# A minibinder for a helix-turn-helix regulator

The target is a bacterial helix-turn-helix transcriptional regulator, or possibly one domain of it. Its site is a mostly helical surface that mixes aliphatic and aromatic side chains with some polar ones.

Target sequence: MAIFQKLASGPIAVNELARQLPVSRPAVSQHLRVLKDAGLVTDMKEGTRRLYQLDPEGVARLRAHFDQMWTKALTAFKDAAEKPTTGEKHGQPSRTRTKRL

Starting binder, 81 residues: SDEVRRLARILRSLVGLLDPGEHPRVIALFRRALDRVRSERQVPLIYPALQYYENGDPDTAERILRAVLADIEAEEAAENQ

Modelled complex:
């Protein structure tokens, strides 16, 4: 939440964000550009500064996309588990049982 | 695929904006996983790991990332055989 919190708090300049993070200003600028191109942040010019802020709709679309990919992966895993002869089943991974009491 | 590479690039930038000083080992695991993922099975797991990290649970994030790396390593070993 820290980085999303900083961007969600309102428009912030690259210099200010870089001052709050142990990351070089060029690296911060590069990362923000990637996020802008992906629709996760928006930017605006204010005088000589460029300000960035979070785009909540873009974040929601990214989350939904990951959820869809996860659902596909789970379905493929289930299909593979139902085909083989084996019951080495994973449904029984060793780690499980011992634990949640 | 192009989608895996696109998502990995986005996740790399999110990780690049994290403070590595608090949990440098976990940040390093994020970077290692993101540099090596190539499948739609692997990349979706990194997002929840990032959510756990940002919510103050770096131990769960680490466990997920180590599982992702183990899967990557097994995939690479199979390709070399």
């Amino acid at each position: 939440m820290a980085i999303f919190q900083k961007l969600a708090s309102g428009p912030i300049a690259v210099n200010e964000l870089a001052r709050q993070l142990p990351v070089s200003r060029p690296a911060v600028s590069q990362h923000l550009r990637v996020l802008k191109d992906a629709g996760l942040v928006t930017d605006m010019k204010e005088g000589t500064r460029r300000l960035y802020q979070l785009d909540p709709e873009g974040v929601a679309r990214l989350r939904a996309h990951f959820d869809q990919m996860w659902t596909k992966a789970l379905t493929a895993f289930k299909d593979a588990a139902e085909k083989p002869t084996t019951g080495e089943k994973h449904g029984q991974p060793s780690r499980t049982r011992t634990k949640r009491l | 695929s192009d989608e895996v590479r696109r998502l990995a690039r986005i996740l790399r930038s999110l990780v690049g904006l994290l403070d590595p000083g608090e949990h440098p080992r976990v940040i390093a695991l994020f970077r290692r996983a993101l540099d090596r993922v190539r499948s739609e099975r692997q990349v979706p797991l990194i997002y929840p790991a990032l959510q756990y990290y940002e919510n103050g649970d770096p131990d769960t994030a680490e466990r997920i990332l180590r599982a992702v790396l183990a899967d990557i390593e097994a995939e690479e070993a199979a390709e070399n055989q």

All structures here are computed rather than measured, as is every verdict on whether binding rises, falls or holds. Each design makes one or two swaps in the running best, which at first is the starting binder.

## The loops and the face of helix 1

Problem: If the running best acquires Arg41 to Gln, which direction does binding move?

Solution: Downward, most likely. This binder loop residue only grazes target Ala73, and Gln stays just as loosely placed by Ala73 and Ala76. Such faint contacts do not explain the loss.

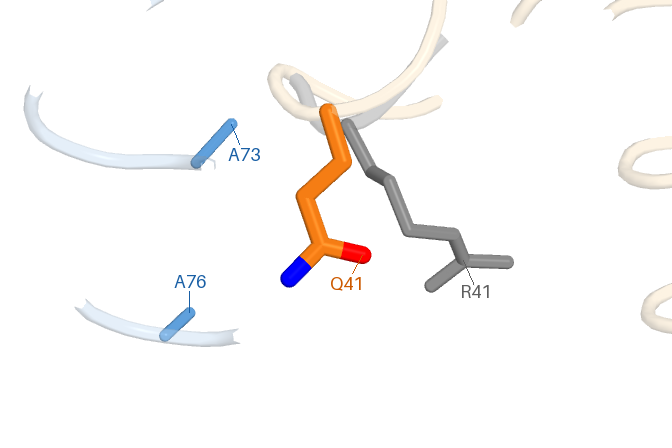
Arg41 to Gln by target Ala73 and Ala76, with the old side chain gray, the new one orange and target residues blue. In every panel, a dashed line is a polar contact in that particular model; some don't hold up in repeat predictions, and the text doesn't count them.

Problem: What's Ile10 to Val likely to do to binding?

Solution: Likely diminish it. From helix 1, Ile rests against target Ala38. Val, a carbon shorter, only skims target Val34, Leu35, Ala38, Leu40 and Leu62, so it probably underfills this nonpolar patch.

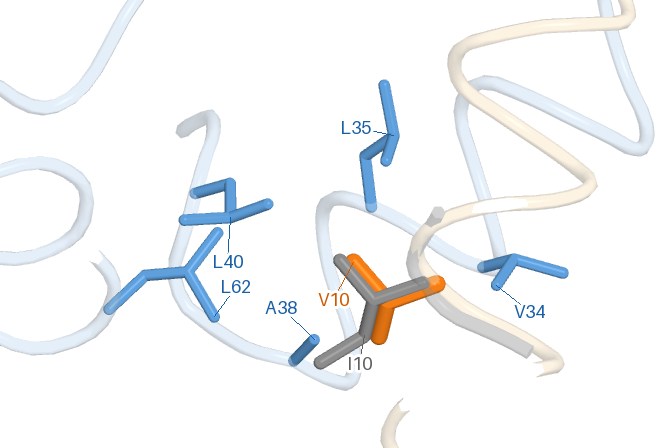
Ile10 to Val, with target Val34, Leu35, Ala38, Leu40 and Leu62.

Problem: Say whether Gly21 to Arg, together with Gln51 to Arg, raises binding.

Solution: It does, by prediction, and both swaps enter the running best. Binder Gly21 has no stable partner, whereas Arg21 lies against target Pro22. On helix 3, Gln51 grazes target Arg63, and Arg51 brings a like charge close to it, which is normally unfavorable. Binder Pro44 also loses target Trp70. The new loop contact may outweigh these costs, but neither swap is tested alone.

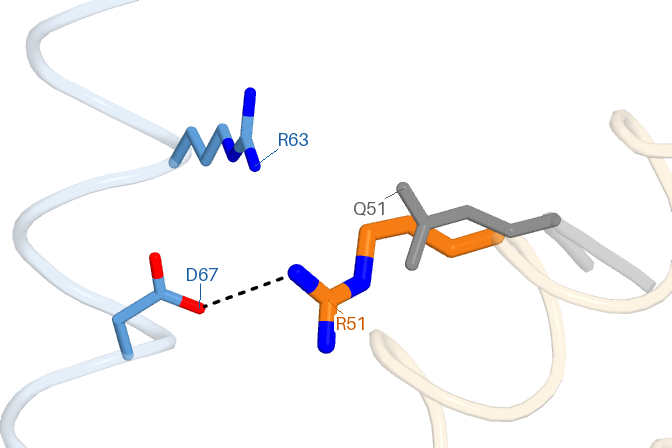
Gln51 to Arg, with target Arg63 and Asp67.

Problem: Suppose the running best acquires Leu17 to Phe. Where does binding go?

Solution: Probably nowhere; it is predicted to stay flat, and Leu remains. Leu meets target Ile3, Val28 and His31, and the larger ring adds Leu21, Leu32 and Leu35. But the binder shifts: its Ile10 gains target Leu62, its Ser13 loses target Leu35, and its Pro20 and Arg21 leave target Pro22. Gains and losses seem to cancel.

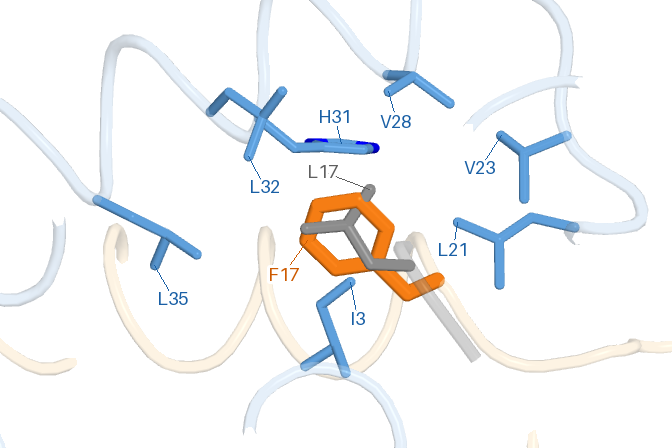
Leu17 to Phe, with target Ile3, Leu21, Val28, His31, Leu32 and Leu35.

## Helix 3 and its surroundings

Problem: What's Glu54 to Leu likely to do to binding?

Solution: Likely enhance it, so Leu54 is carried forward. Glu touches target Ala2 and Phe4 and hydrogen-bonds to the backbone of target Ile3. Leu keeps only Phe4, but binder Leu17 and Leu18 now join it on that ring, with Leu17 leaving target Ile3. Binder Leu14 also reaches target Leu40. A hydrophobic cluster appears to be worth more here than the hydrogen bond.

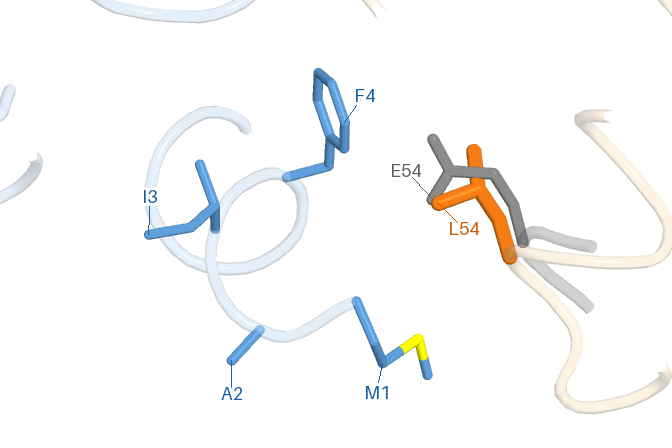
Glu54 to Leu, with target Met1, Ala2, Ile3 and Phe4.

Problem: Say whether Tyr47 to Ile raises binding.

Solution: It doesn't; it sharply lowers predicted binding. The Tyr ring spans target Leu62, Arg63 and Phe66, while Ile reaches only Phe66. Binder Leu14 and Glu40 also lose target Leu40 and Met69, respectively. A short, branched side chain apparently cannot cover this broad surface.

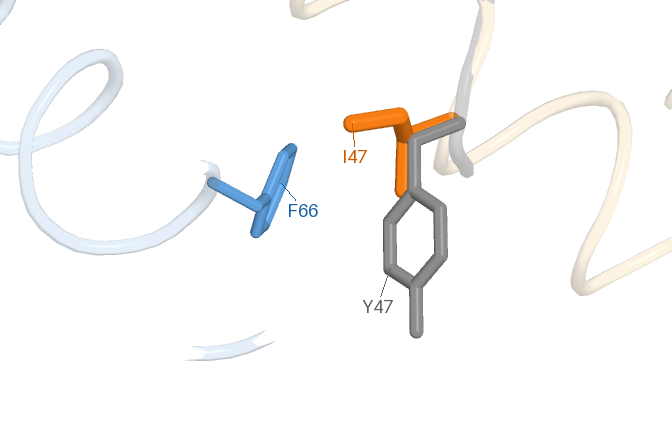
Tyr47 to Ile by target Phe66, with the old binder laid onto the new pose.

Problem: If the running best takes on Leu14 to Tyr and Glu22 to Leu, which way does binding move?

Solution: Far downward, most likely. Binder Leu14 sits among target Phe4, Leu35 and Leu40, and Tyr retains only Phe4. Binder Leu54 loses that ring, though binder Leu17 gains target Leu32. In the loop, Glu22 brushes target Met1, while Leu22 finds no lasting partner. Tyr may be too bulky and polar for the pocket, but the paired swaps cannot be separated.

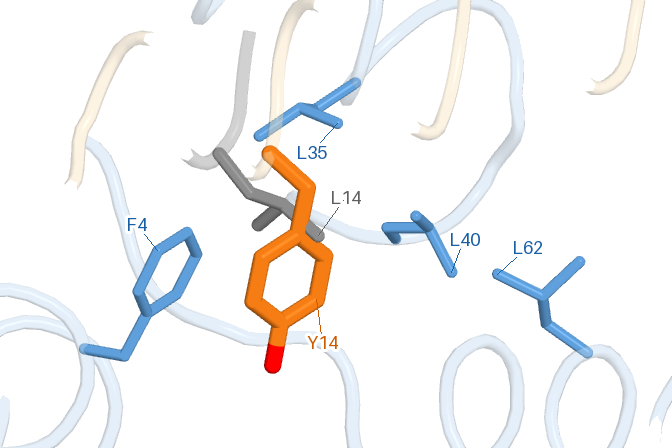
Leu14 to Tyr, with target Phe4, Leu35, Leu40 and Leu62.

Problem: What are Asp19 to Leu and Tyr47 to Met likely to do to binding?

Solution: Likely diminish it greatly. Beforehand, binder Asp19 lies on target Leu21, and binder Tyr47 covers target Leu62, Arg63 and Phe66. Afterward the binder cannot be placed reliably, so new contacts are unknown. Losing the ring is a plausible cause, given the result with Ile47, though the loop swap may contribute.

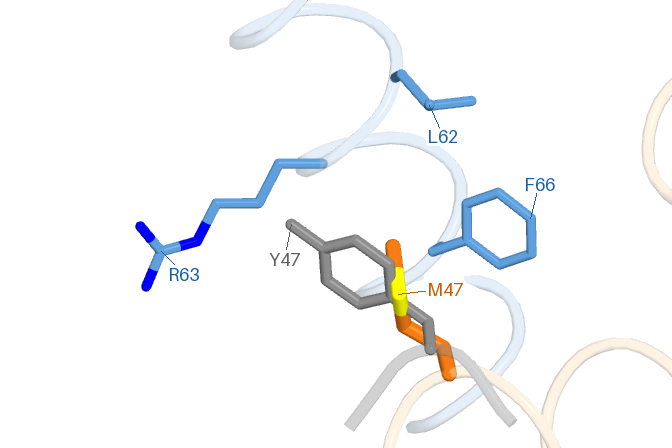
Tyr47 to Met, with target Leu62, Arg63 and Phe66.

## Along helix 1

Problem: Say whether Leu11 to Tyr raises binding.

Solution: It doesn't; it is predicted to lower it. Leu contacts target Phe66, whereas Tyr meets target Leu62. Binder Pro48 picks up Phe66, but binder Leu7 loses it, and binder Leu14 loses target Leu40. The bigger side chain seems to disturb the packing around it.

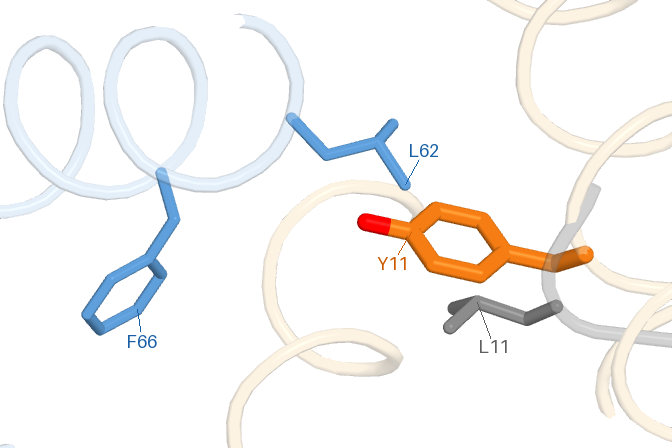
Leu11 to Tyr, with target Leu62 and Phe66.

Problem: Imagine the running best with Gly16 to Thr. Which direction does binding move?

Solution: Steeply downward, most likely. Gly lies just within reach of target Val23 and His31, and Thr presses on both. Binder Pro48 gains target Trp70, while binder Leu14 and Glu40 part from target Leu40 and Met69. Perhaps the lack of a side chain lets the helix sit close, and Thr wedges it out of position.

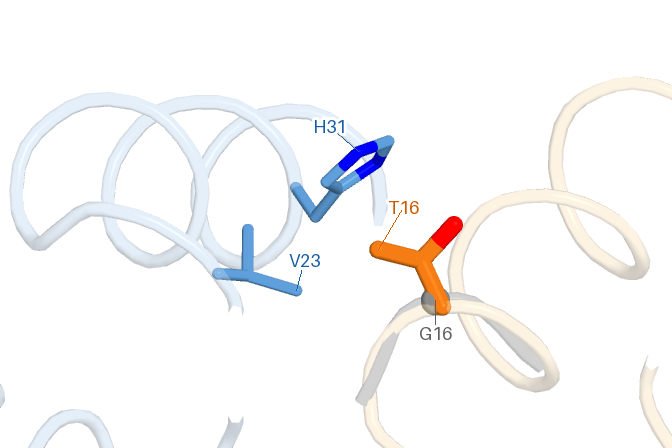
Gly16 to Thr, with target Val23 and His31.

Problem: What are Leu17 to Phe and Val43 to Met likely to do to binding?

Solution: Likely diminish it by a wide margin. Binder Phe17 keeps target Phe4 and His31 and trades Val28 for Ile3, Leu32 and Leu35. On helix 3, Met43 settles on target Phe66 and Met69, which Val only skims. Binder Pro44 gains target Trp70, and binder Leu14 loses target Leu40. Phe17 alone is neutral in an earlier background, so Met43 or the combined bulk may be responsible.

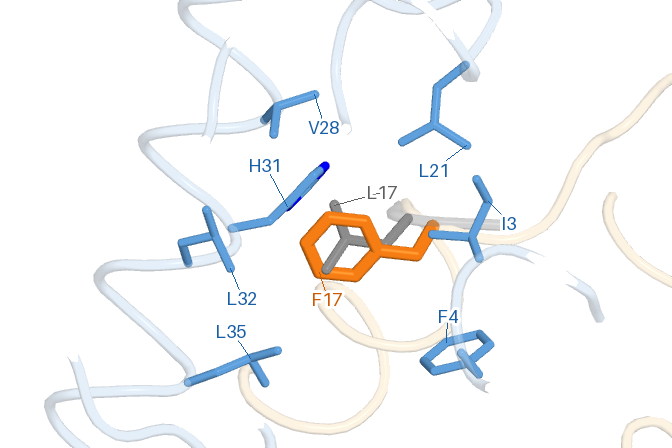
Leu17 to Phe, with target Ile3, Phe4, Val28, His31, Leu32 and Leu35.

Problem: Say whether Glu3 to Arg raises binding.

Solution: It doesn't; computed binding falls. Near the start of helix 1, Glu rests on target His65 and hydrogen-bonds to it. Arg lies against target Met69 instead. Its side chain cannot accept a hydrogen bond as a carboxylate can, which may explain the loss.

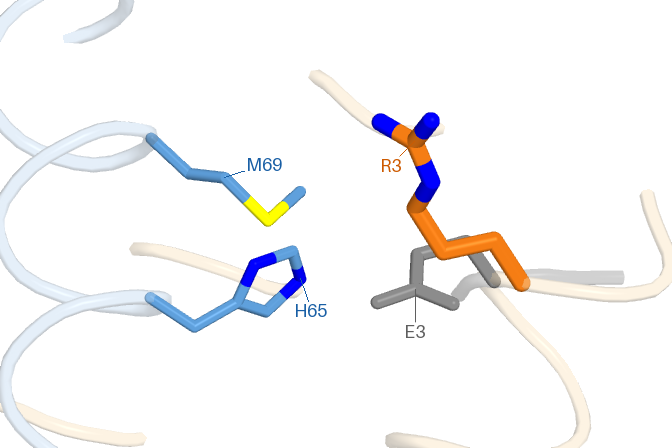
Glu3 to Arg, with target His65 and Met69.

## Around target Phe4 and His31

Problem: If the running best acquires Leu54 to Ala, where does binding go?

Solution: Downward, most likely. Ala touches target Met1 in place of Phe4, and binder Leu14 loses target Leu40. A new salt bridge from binder Glu40 to target Lys72 evidently does not compensate. Position 54 seems to need both nonpolar character and enough length to reach the ring.

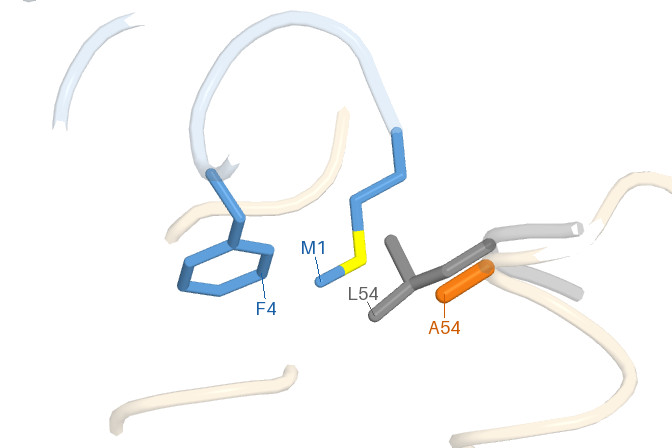
Leu54 to Ala, with target Met1 and Phe4.

Problem: What's Ser13 to His likely to do to binding?

Solution: Likely diminish it. Both side chains hydrogen-bond to target His31 and contact target His31, Val34 and Leu35. The differences lie elsewhere: binder Leu17 loses target Val28, and binder Pro44 gains target Trp70. Small Ser may make the same bond with less disturbance to its neighbors.

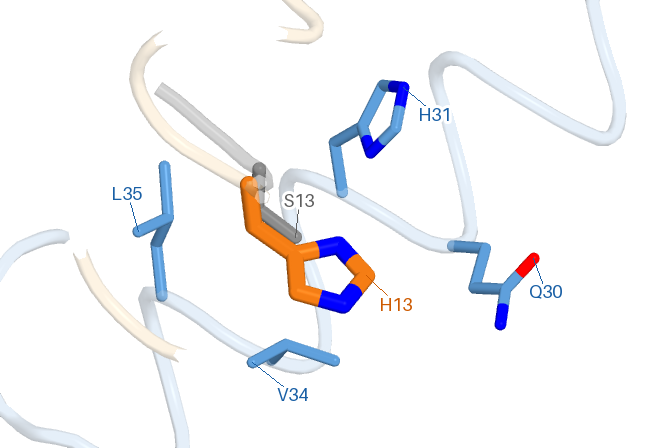
Ser13 to His, with target Gln30, His31, Val34 and Leu35.

Problem: Say whether Leu18 to Tyr raises binding.

Solution: It doesn't; it lowers modelled binding. At this loop position, Tyr keeps Leu's contact with target Phe4, adds target Met1 and hydrogen-bonds to the Met1 backbone. Binder Leu17 and Pro44 also gain target Leu32 and Trp70, respectively. These added contacts leave the decline unexplained.

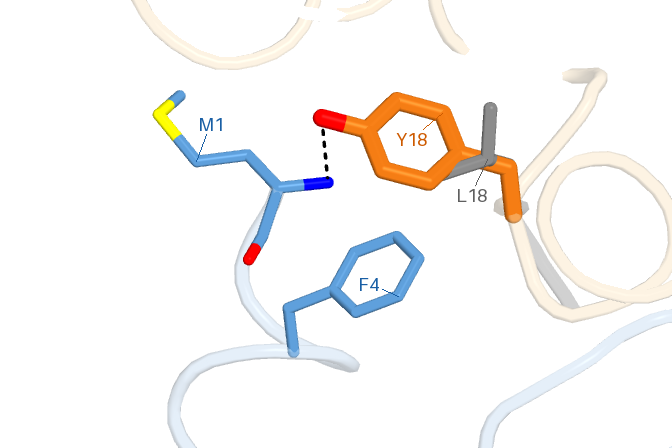
Leu18 to Tyr, with target Met1 and Phe4.

Problem: Suppose the running best acquires Leu17 to Ala. Which way does binding move?

Solution: Far downward, most likely. Leu bridges target Phe4, Val28 and His31, and with Ala no dependable arrangement of the complex emerges. A methyl group is probably too small to anchor this end of helix 1.

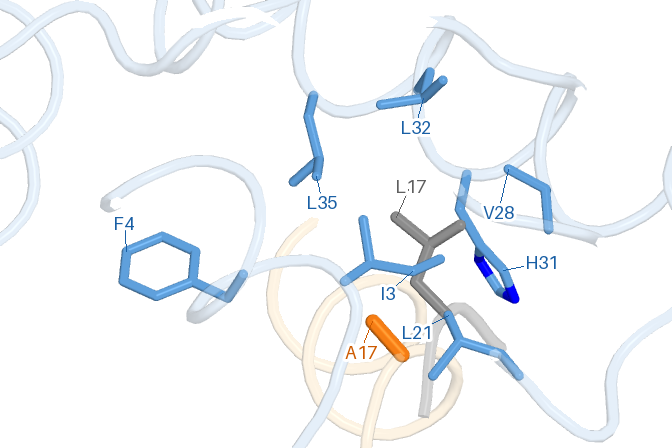
Leu17 to Ala, with target Ile3, Phe4, Leu21, Val28, His31, Leu32 and Leu35.

## Target Trp70 and the Leu35 patch

Problem: What's Pro48 to Arg likely to do to binding?

Solution: Likely enhance it, and Arg48 joins the running best. Pro makes no consistent contact, whereas Arg lies against target Trp70. Binder Pro44 gains Trp70 too, and binder Val43 closes on target Phe66 and Met69. A long, cationic side chain suits an aromatic face, and removing Pro may also relax helix 3.

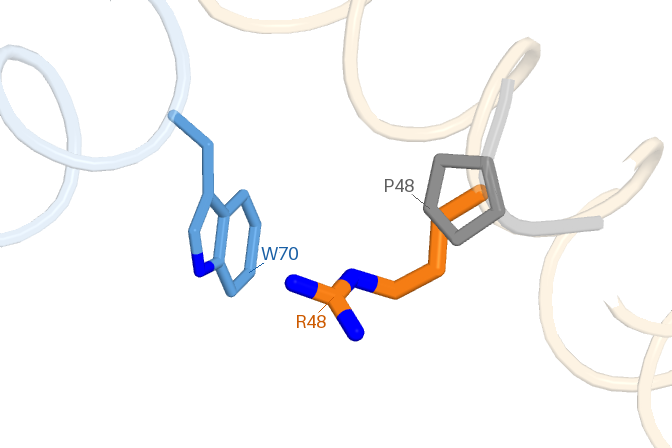
Pro48 to Arg, with target Trp70.

Problem: Say whether Ser13 to Asn, together with Leu17 to Val, raises binding.

Solution: It doesn't; binding is expected to drop. Binder Asn13 preserves Ser's hydrogen bond to target His31 and its packing. Binder Val17 keeps His31 but gives up target Ile3, Phe4 and Val28, and binder Leu14 also loses Phe4. Val's shorter reach is a plausible cause, although neither swap is isolated.

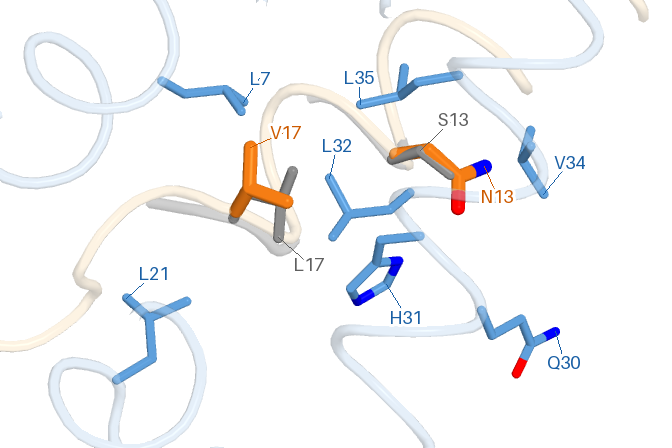
Leu17 to Val and Ser13 to Asn, with target Leu21, His31, Leu32, Val34 and Leu35.

Problem: If the running best takes on Leu14 to Asp, which direction does binding move?

Solution: Sharply downward, most likely. Leu nestles among target Phe4, Leu35 and Leu40, while the Asp design has no trustworthy placement on the target. Burying a charge among these nonpolar side chains is presumably too costly.

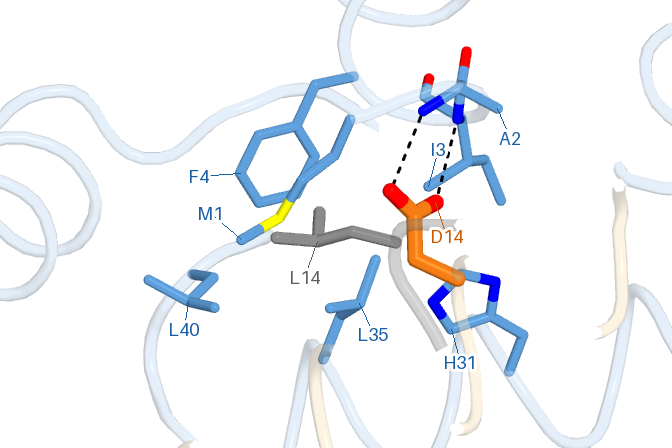
Leu14 to Asp, with target residues including Phe4, His31, Leu35 and Leu40.

## The whole interface

The best design overall carries Gly21 to Arg, Pro48 to Arg, Gln51 to Arg and Glu54 to Leu. It is predicted to bind far better than the start, and its interface is modelled with confidence. In this complex, binder Arg21 also hydrogen-bonds to the backbone of target Gln20, and binder Arg51 forms a salt bridge with target Asp67.

Final sequence: SDEVRRLARILRSLVGLLDPREHPRVIALFRRALDRVRSERQVPLIYRALRYYLNGDPDTAERILRAVLADIEAEEAAENQ

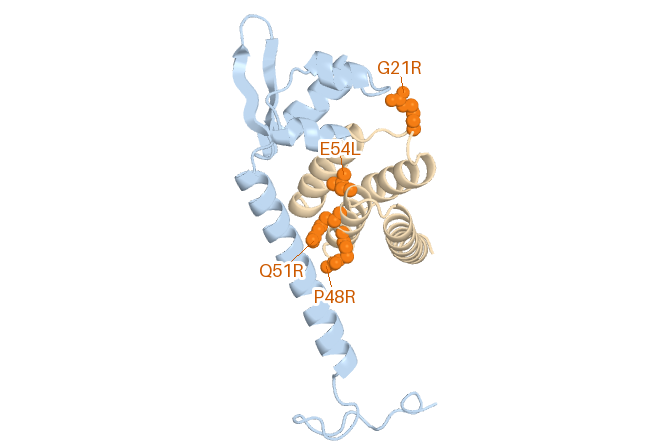
The final complex, with the target pale blue, the binder pale orange and side chains that differ from the start as orange spheres.

## What this target wants

The predictions favor a leucine cluster around target Phe4, built from binder positions 14, 17, 18 and 54. Position 17 tolerates Phe as a lone swap, without gain. Nearby on the binder, they favor Ile10 against target Ala38, a small hydrogen-bonding Ser13 at target His31, and Gly16 where the helix passes close.

On the patch around target Phe66 and Trp70, they favor binder Leu11, an aromatic Tyr47 and a long Arg48. At the rim, they favor binder Glu3 as a partner for target His65, along with binder Arg21 and Arg51, which are supported only as a pair.

The predictions argue against putting a charge at binder position 14, shrinking 10, 17, 47 or 54, and enlarging 11, 13, 16 or 18. Extra contacts alone are no guarantee of improvement: the favored side chains appear to fill their own space while leaving the core packing in place.